# Reading a nanobody's interface with acyl carrier protein

The target was acyl carrier protein from Streptomyces: MNGITEEVTEFLTAALRRPIGPDDDYFALGLADSLFALELVTFVEERFSFTVEVEDLDLDSFRTATRITEFVLRKTGSGRLTETHDQGA

The starting nanobody, numbered sequentially along its chain, was: EVKLVESGGGLVQPGGSLRLSCAASGFTFGDLFSGWYRQTPGKQRDLVADIANDGSTIYGDSVKGRFTISRDNTKNTVYLQMNSLKPEDTAVYYCARLGLGGGRAKLYWGQGTQVTVSS

Every structure and outcome here came from computational prediction, with nothing measured at the bench.

## CDR1 and the surface around target S34

Let us begin with F33L, in the nanobody's CDR1. Engineered into the starting design, this mutation tightened predicted binding. F33 had rested against target F27, S34, A37 and L59, whereas leucine kept only F27 and S34, so the contacts did not explain the gain. This variant became the reference, the best design so far, on which the next step was built.

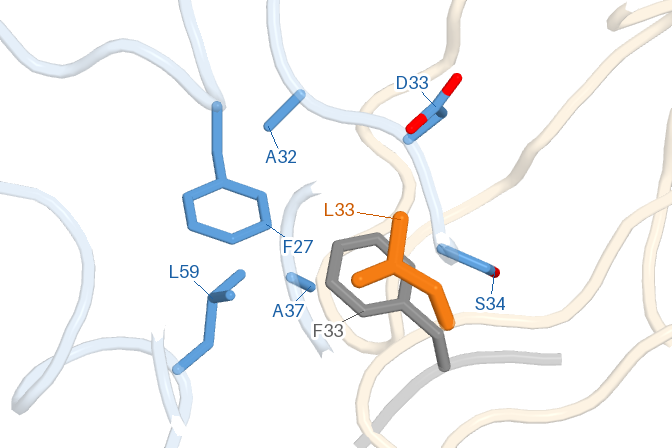
F33L is shown with the old side chain in gray, the new in orange, and target residues, including F27, S34, A37 and L59, in blue. In every panel, a dashed line is a polar contact in that particular model; a bond that most other predictions lack is treated as absent in the text.

With L32A+L98M, the binder was expected to bind far less tightly. Binder L32 had covered target L57, D58 and L59, and L98, in CDR3, had met target A37 and L38. The variant could not be placed reliably. Alanine may have removed needed hydrophobic surface, but neither mutation was tested alone.

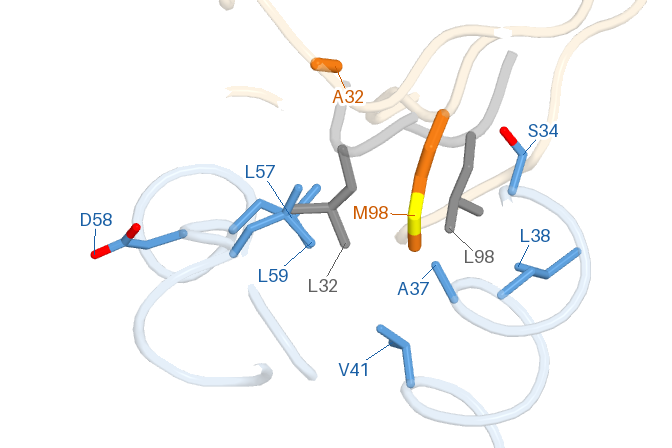
L32A+L98M is shown near target A37, L38, L57 and L59.

In the D50K variant, the modelled interaction was greatly weakened. D50, in CDR2, had sat near target D33, a like charge, so you might have expected lysine to help. But D50 had also hydrogen-bonded to the side chain and backbone of target S34. No dependable pose emerged, and those bonds probably mattered more than the repulsion.

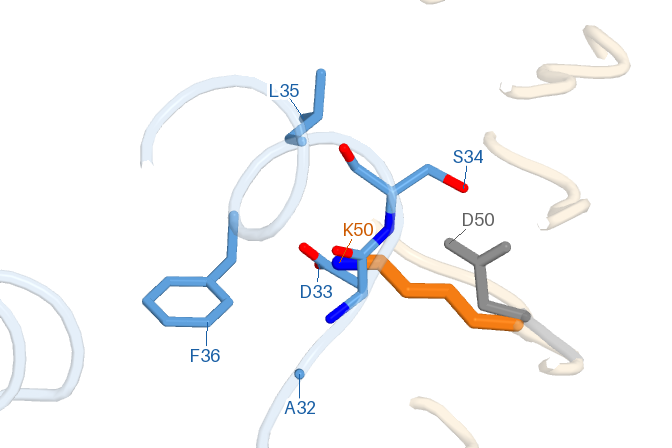
D50K is laid onto the earlier pose beside target D33, S34 and L35.

## CDR3 and its neighbouring loops

Introduced into the reference, I58T+L98Y sharply loosened predicted binding. Binder I58 had leaned on target G30 and A32, and binder L98 on the helix carrying target A37 and L38. Tyrosine may have crowded that helix, although the pose was uncertain and threonine could have contributed.

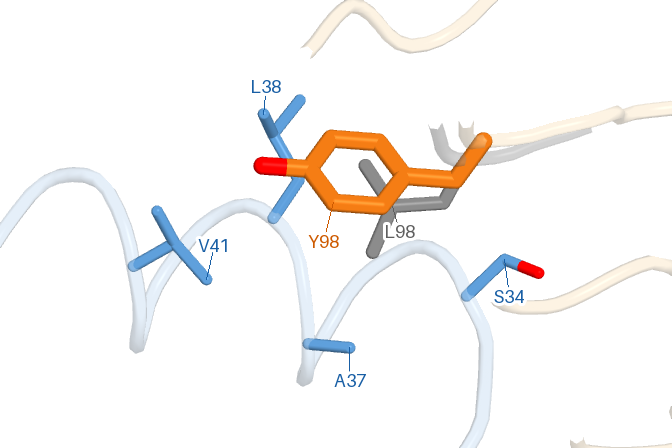
L98Y is overlaid on the earlier pose beside target S34, A37, L38 and V41.

With L32P+A105M, binding was expected to be much weaker. Binder L32 had lain along target L57 to L59, and binder A105 against target V41. The new contacts could not be established. Proline restricts the backbone and may have distorted CDR1, so this step said little about methionine.

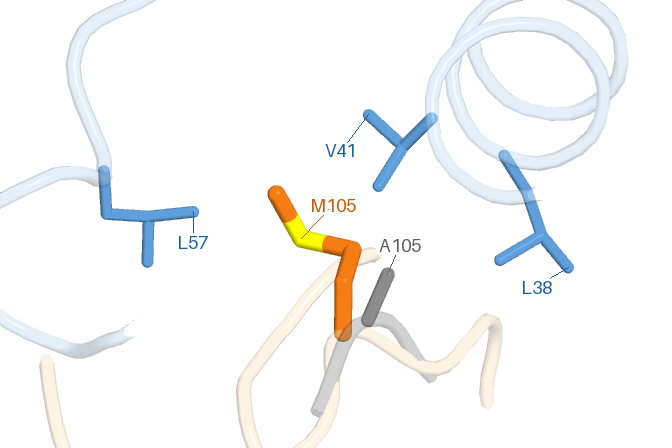
A105M appears beside target L38, V41 and L57.

In the S56T+L107E variant, the computed interaction was severely weakened, leaving no trustworthy pose. Binder S56 had made no consistent contact, while L107 had nestled against target L35 and L38. Putting a charge beside those leucines seemed the likelier problem.

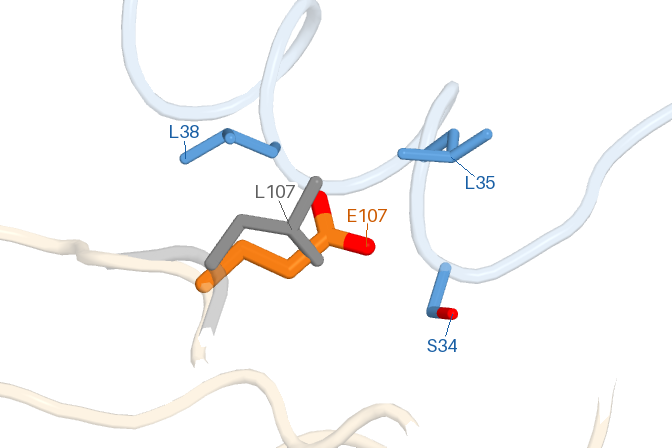
L107E appears beside target S34, L35 and L38.

Built into the reference, G30N+L33H+G99I greatly loosened predicted binding. Both binder glycines had only grazed target L57, and L33 had met target F27 and S34. Lost flexibility or histidine's polarity could have hurt, but the pose was unresolved. The reference still carried F33L alone.

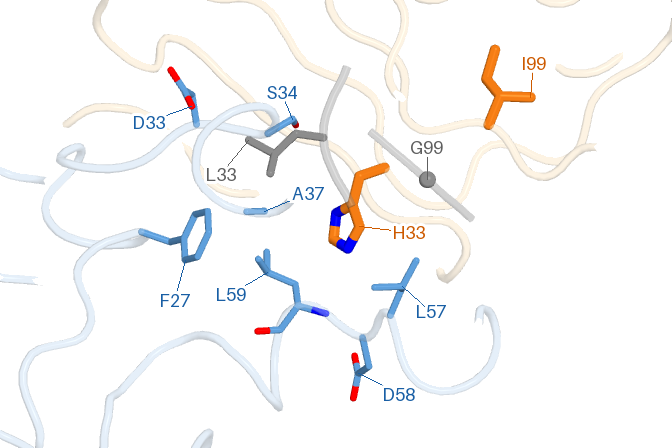
L33H+G99I is shown near target F27, S34 and L57.

With L32W+A105L, the binder was expected to bind more tightly. Tryptophan kept target L57 and L59, gave up D58, and reached A37, V41 and F62. Leucine kept alanine's contact with target V41 and added L38 and L57. Elsewhere, binder L98 gained target S34, while binder L33, D54 and I58 lost packing against target F27, L59 and G30, respectively. Fuller coverage of hydrophobic surface probably outweighed those losses. Neither mutation could claim the credit alone, and both entered the reference.

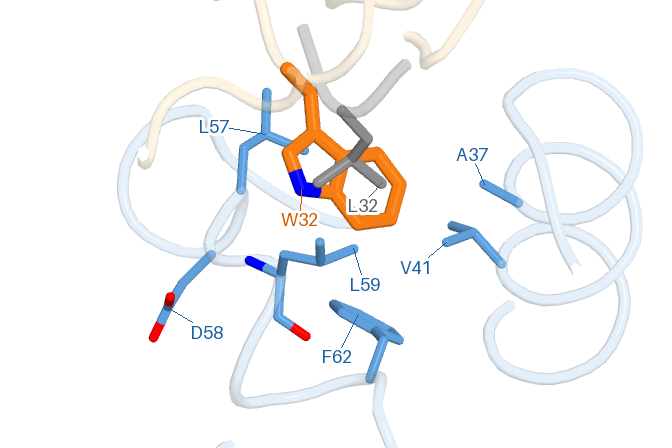
L32W is shown among target A37, V41, L57, L59 and F62.

## Along CDR2

In the N53F+I58Y variant, the predicted interaction was much weaker. Binder N53 had hydrogen-bonded to the backbone of target L57, something a phenylalanine side chain cannot do. Binder I58 had by then only skimmed target F27, A32 and D33. With no reliable placement, either the lost bond or the added bulk remained plausible.

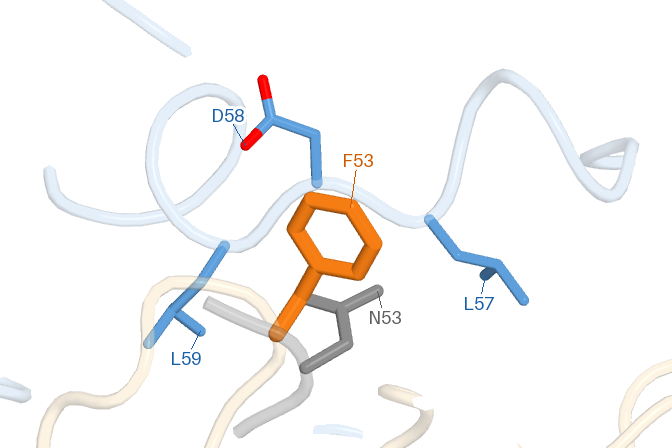
N53F is laid onto the earlier pose beside target L57, D58 and L59.

Engineered into the reference, G30P+I58G loosened modelled binding substantially. Binder G30 had lacked a stable contact and I58 had been marginal, so contacts offered little explanation, and the variant's pose was uncertain. Both mutations changed backbone freedom, perhaps reshaping the loops.

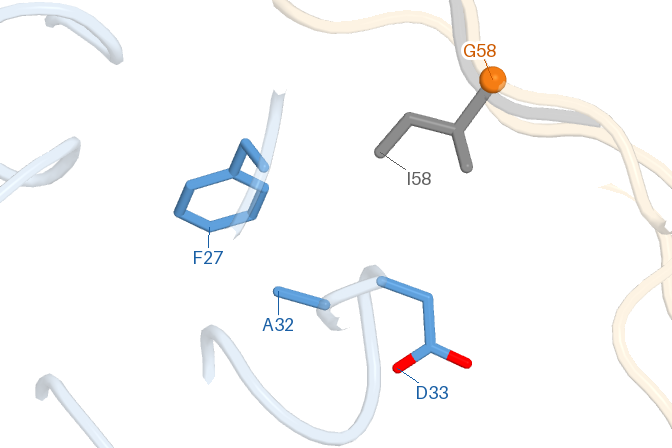
I58G is overlaid on the earlier pose beside target F27, A32 and D33.

With L33Q+N53L, the binder was expected to hold far less tightly. Glutamine kept the contact with target S34 and added a hydrogen bond to the backbone of A32. But L53 merely brushed target L57, forfeiting its backbone bond, and binder S56 lost a hydrogen bond to target R63. Binder D50 and D54 no longer sat near like charges, yet that relief apparently did not compensate.

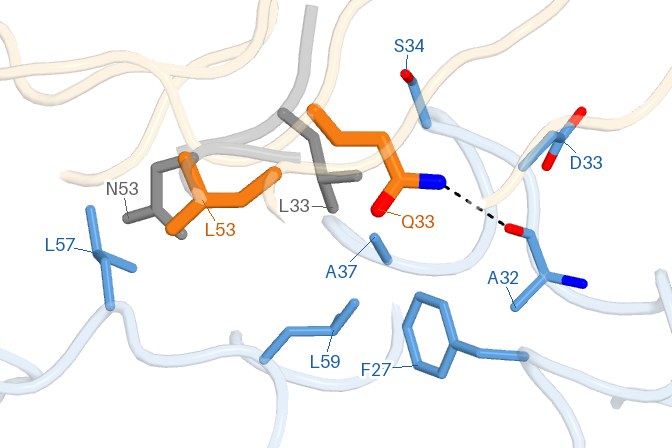
L33Q+N53L is shown near target A32, S34 and L57.

In the N53I+S56F+I58H variant, the computed interaction was greatly weakened, with no convincing pose. Hydrophobic residues replaced the hydrogen-bonding partners of target L57 and R63, and histidine replaced the binder's peripheral I58. Every step that changed binder N53 had fared badly, which suggested a role for its bond without isolating it. The reference stayed unchanged.

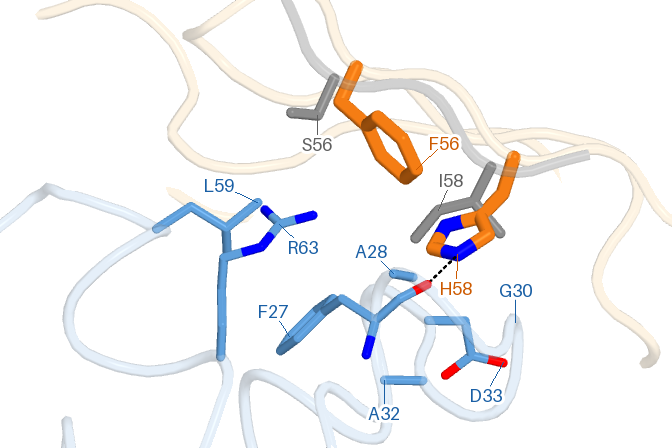
S56F+I58H is shown near target F27, D33, L59 and R63.

## CDR1, CDR3 and the patch around target L57

Placed in the reference, W32F+L98I loosened predicted binding. Phenylalanine held target V41, L57 and L59 and picked up D58, but lost A37 and F62. Isoleucine kept target S34 and lost A37 and L38. Binder Y37 and I58 gained some packing, but thinner coverage of the helix around target A37 may have mattered more. Neither mutation was kept.

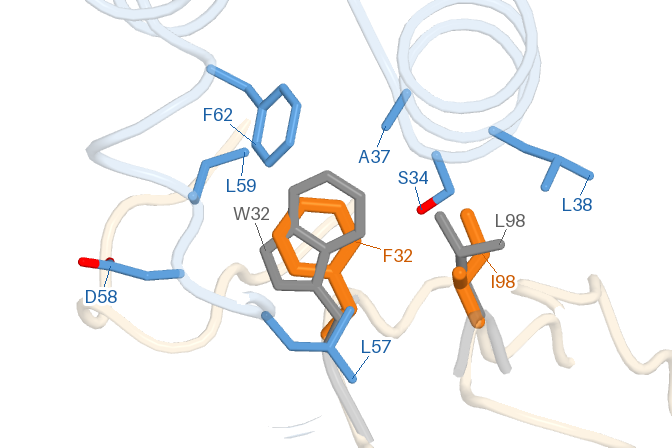
W32F+L98I is shown among target A37, L38, L57 and F62.

With W32F+L33F+S34T, all in CDR1, the binder was expected to bind far more tightly. F32 gave up target A37 and V41 and lay against L57, D58, L59 and F62. F33 extended beyond target S34 to F27, A37 and L59. The binder's own S34 had scarcely reached target S34, and T34 made no lasting contact, while binder Y37 gained a hydrogen bond to that target serine. All three mutations entered the reference.

Notice that this reversed F33L, which had helped earlier, and included W32F, which had just appeared in a weaker variant. The paired rings may have shared the surface well with binder L98 retained, or T34 may have helped indirectly; this step could not separate those readings.

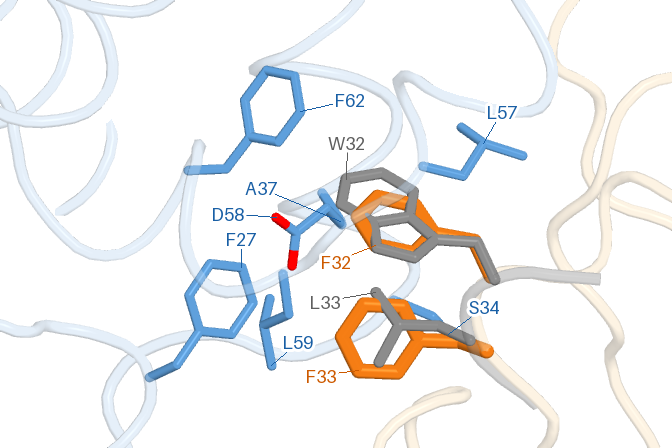
W32F+L33F is shown among target F27, A37, L57, L59 and F62.

In the D31N+L105G variant, the modelled interaction was sharply weakened. Binder position 31 lost a faint contact with target L57. L105 had pressed against target L38 and V41, whereas glycine only grazed L38. The hydrogen bonds from binder Y37 to target S34 and from binder N53 to target L57 also vanished, although binder D50 and I58 gained packing. Removing the leucine seemed the likelier cause, and the reference stood.

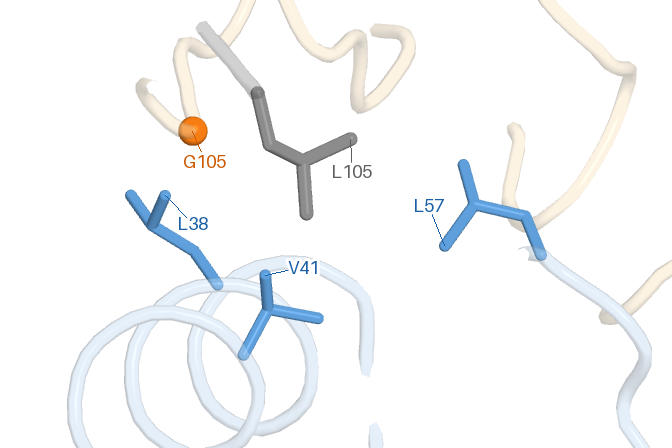
L105G appears beside target L38, V41 and L57.

Added to the reference, G30M greatly loosened predicted binding. Glycine had lightly touched target V54 and L57, and methionine settled against V54. Binder I58 and L107 gained target G30 and L38, respectively, while binder F32 lost target D58. These shifts did not explain so large a drop. CDR1 may have needed glycine's flexibility, which would also fit the variants containing G30N and G30P.

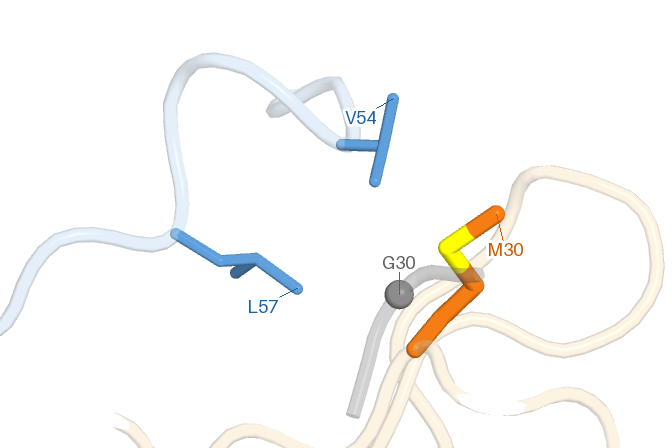
G30M appears beside target V54 and L57.

## The interface as a whole

The best design overall differed from the start by L32F+S34T+A105L and was predicted to bind far more tightly: EVKLVESGGGLVQPGGSLRLSCAASGFTFGDFFTGWYRQTPGKQRDLVADIANDGSTIYGDSVKGRFTISRDNTKNTVYLQMNSLKPEDTAVYYCARLGLGGGRLKLYWGQGTQVTVSS

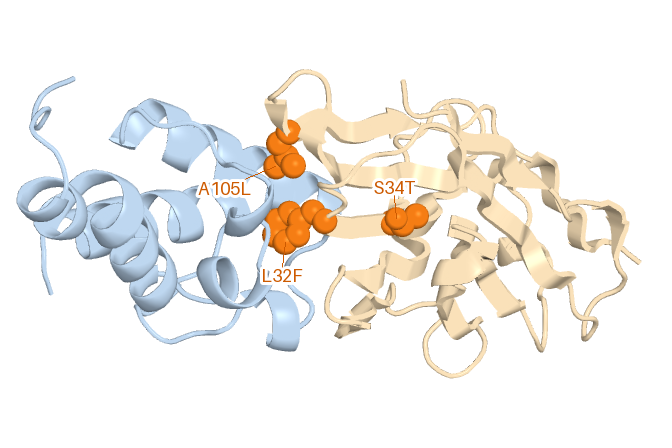
The final complex is shown with the target in pale blue, the binder in pale orange, and the side chains of L32F+S34T+A105L as orange spheres.

So what did this target want from a binder? The predictions favored broad hydrophobic coverage. Aromatic rings at binder positions 32 and 33 spanned target F27, A37, L57, L59 and F62, though the preference at 33 may have depended on its neighbours. Binder leucines 98, 105 and 107, with W109, covered the target helix from S34 to V41, while binder L100 met target E53, V54 and L57.

They also favored retaining hydrogen-bonding side chains: binder Y37 and D50 around target D33 and S34, binder N53 at the backbone of target L57, and binder S56 at target R63, which also formed a salt bridge with binder D54. Binder Y37, D54, L100 and W109 were never varied, so their roles rested on modelled contacts alone.

What the predictions disfavored most clearly was lysine at binder position 50 and methionine at 30. Less directly, the combined mutations argued against proline in CDR1, polar residues at 33, replacing N53 or L98, stripping the side chain from 32 or 105, and placing a charge at 107.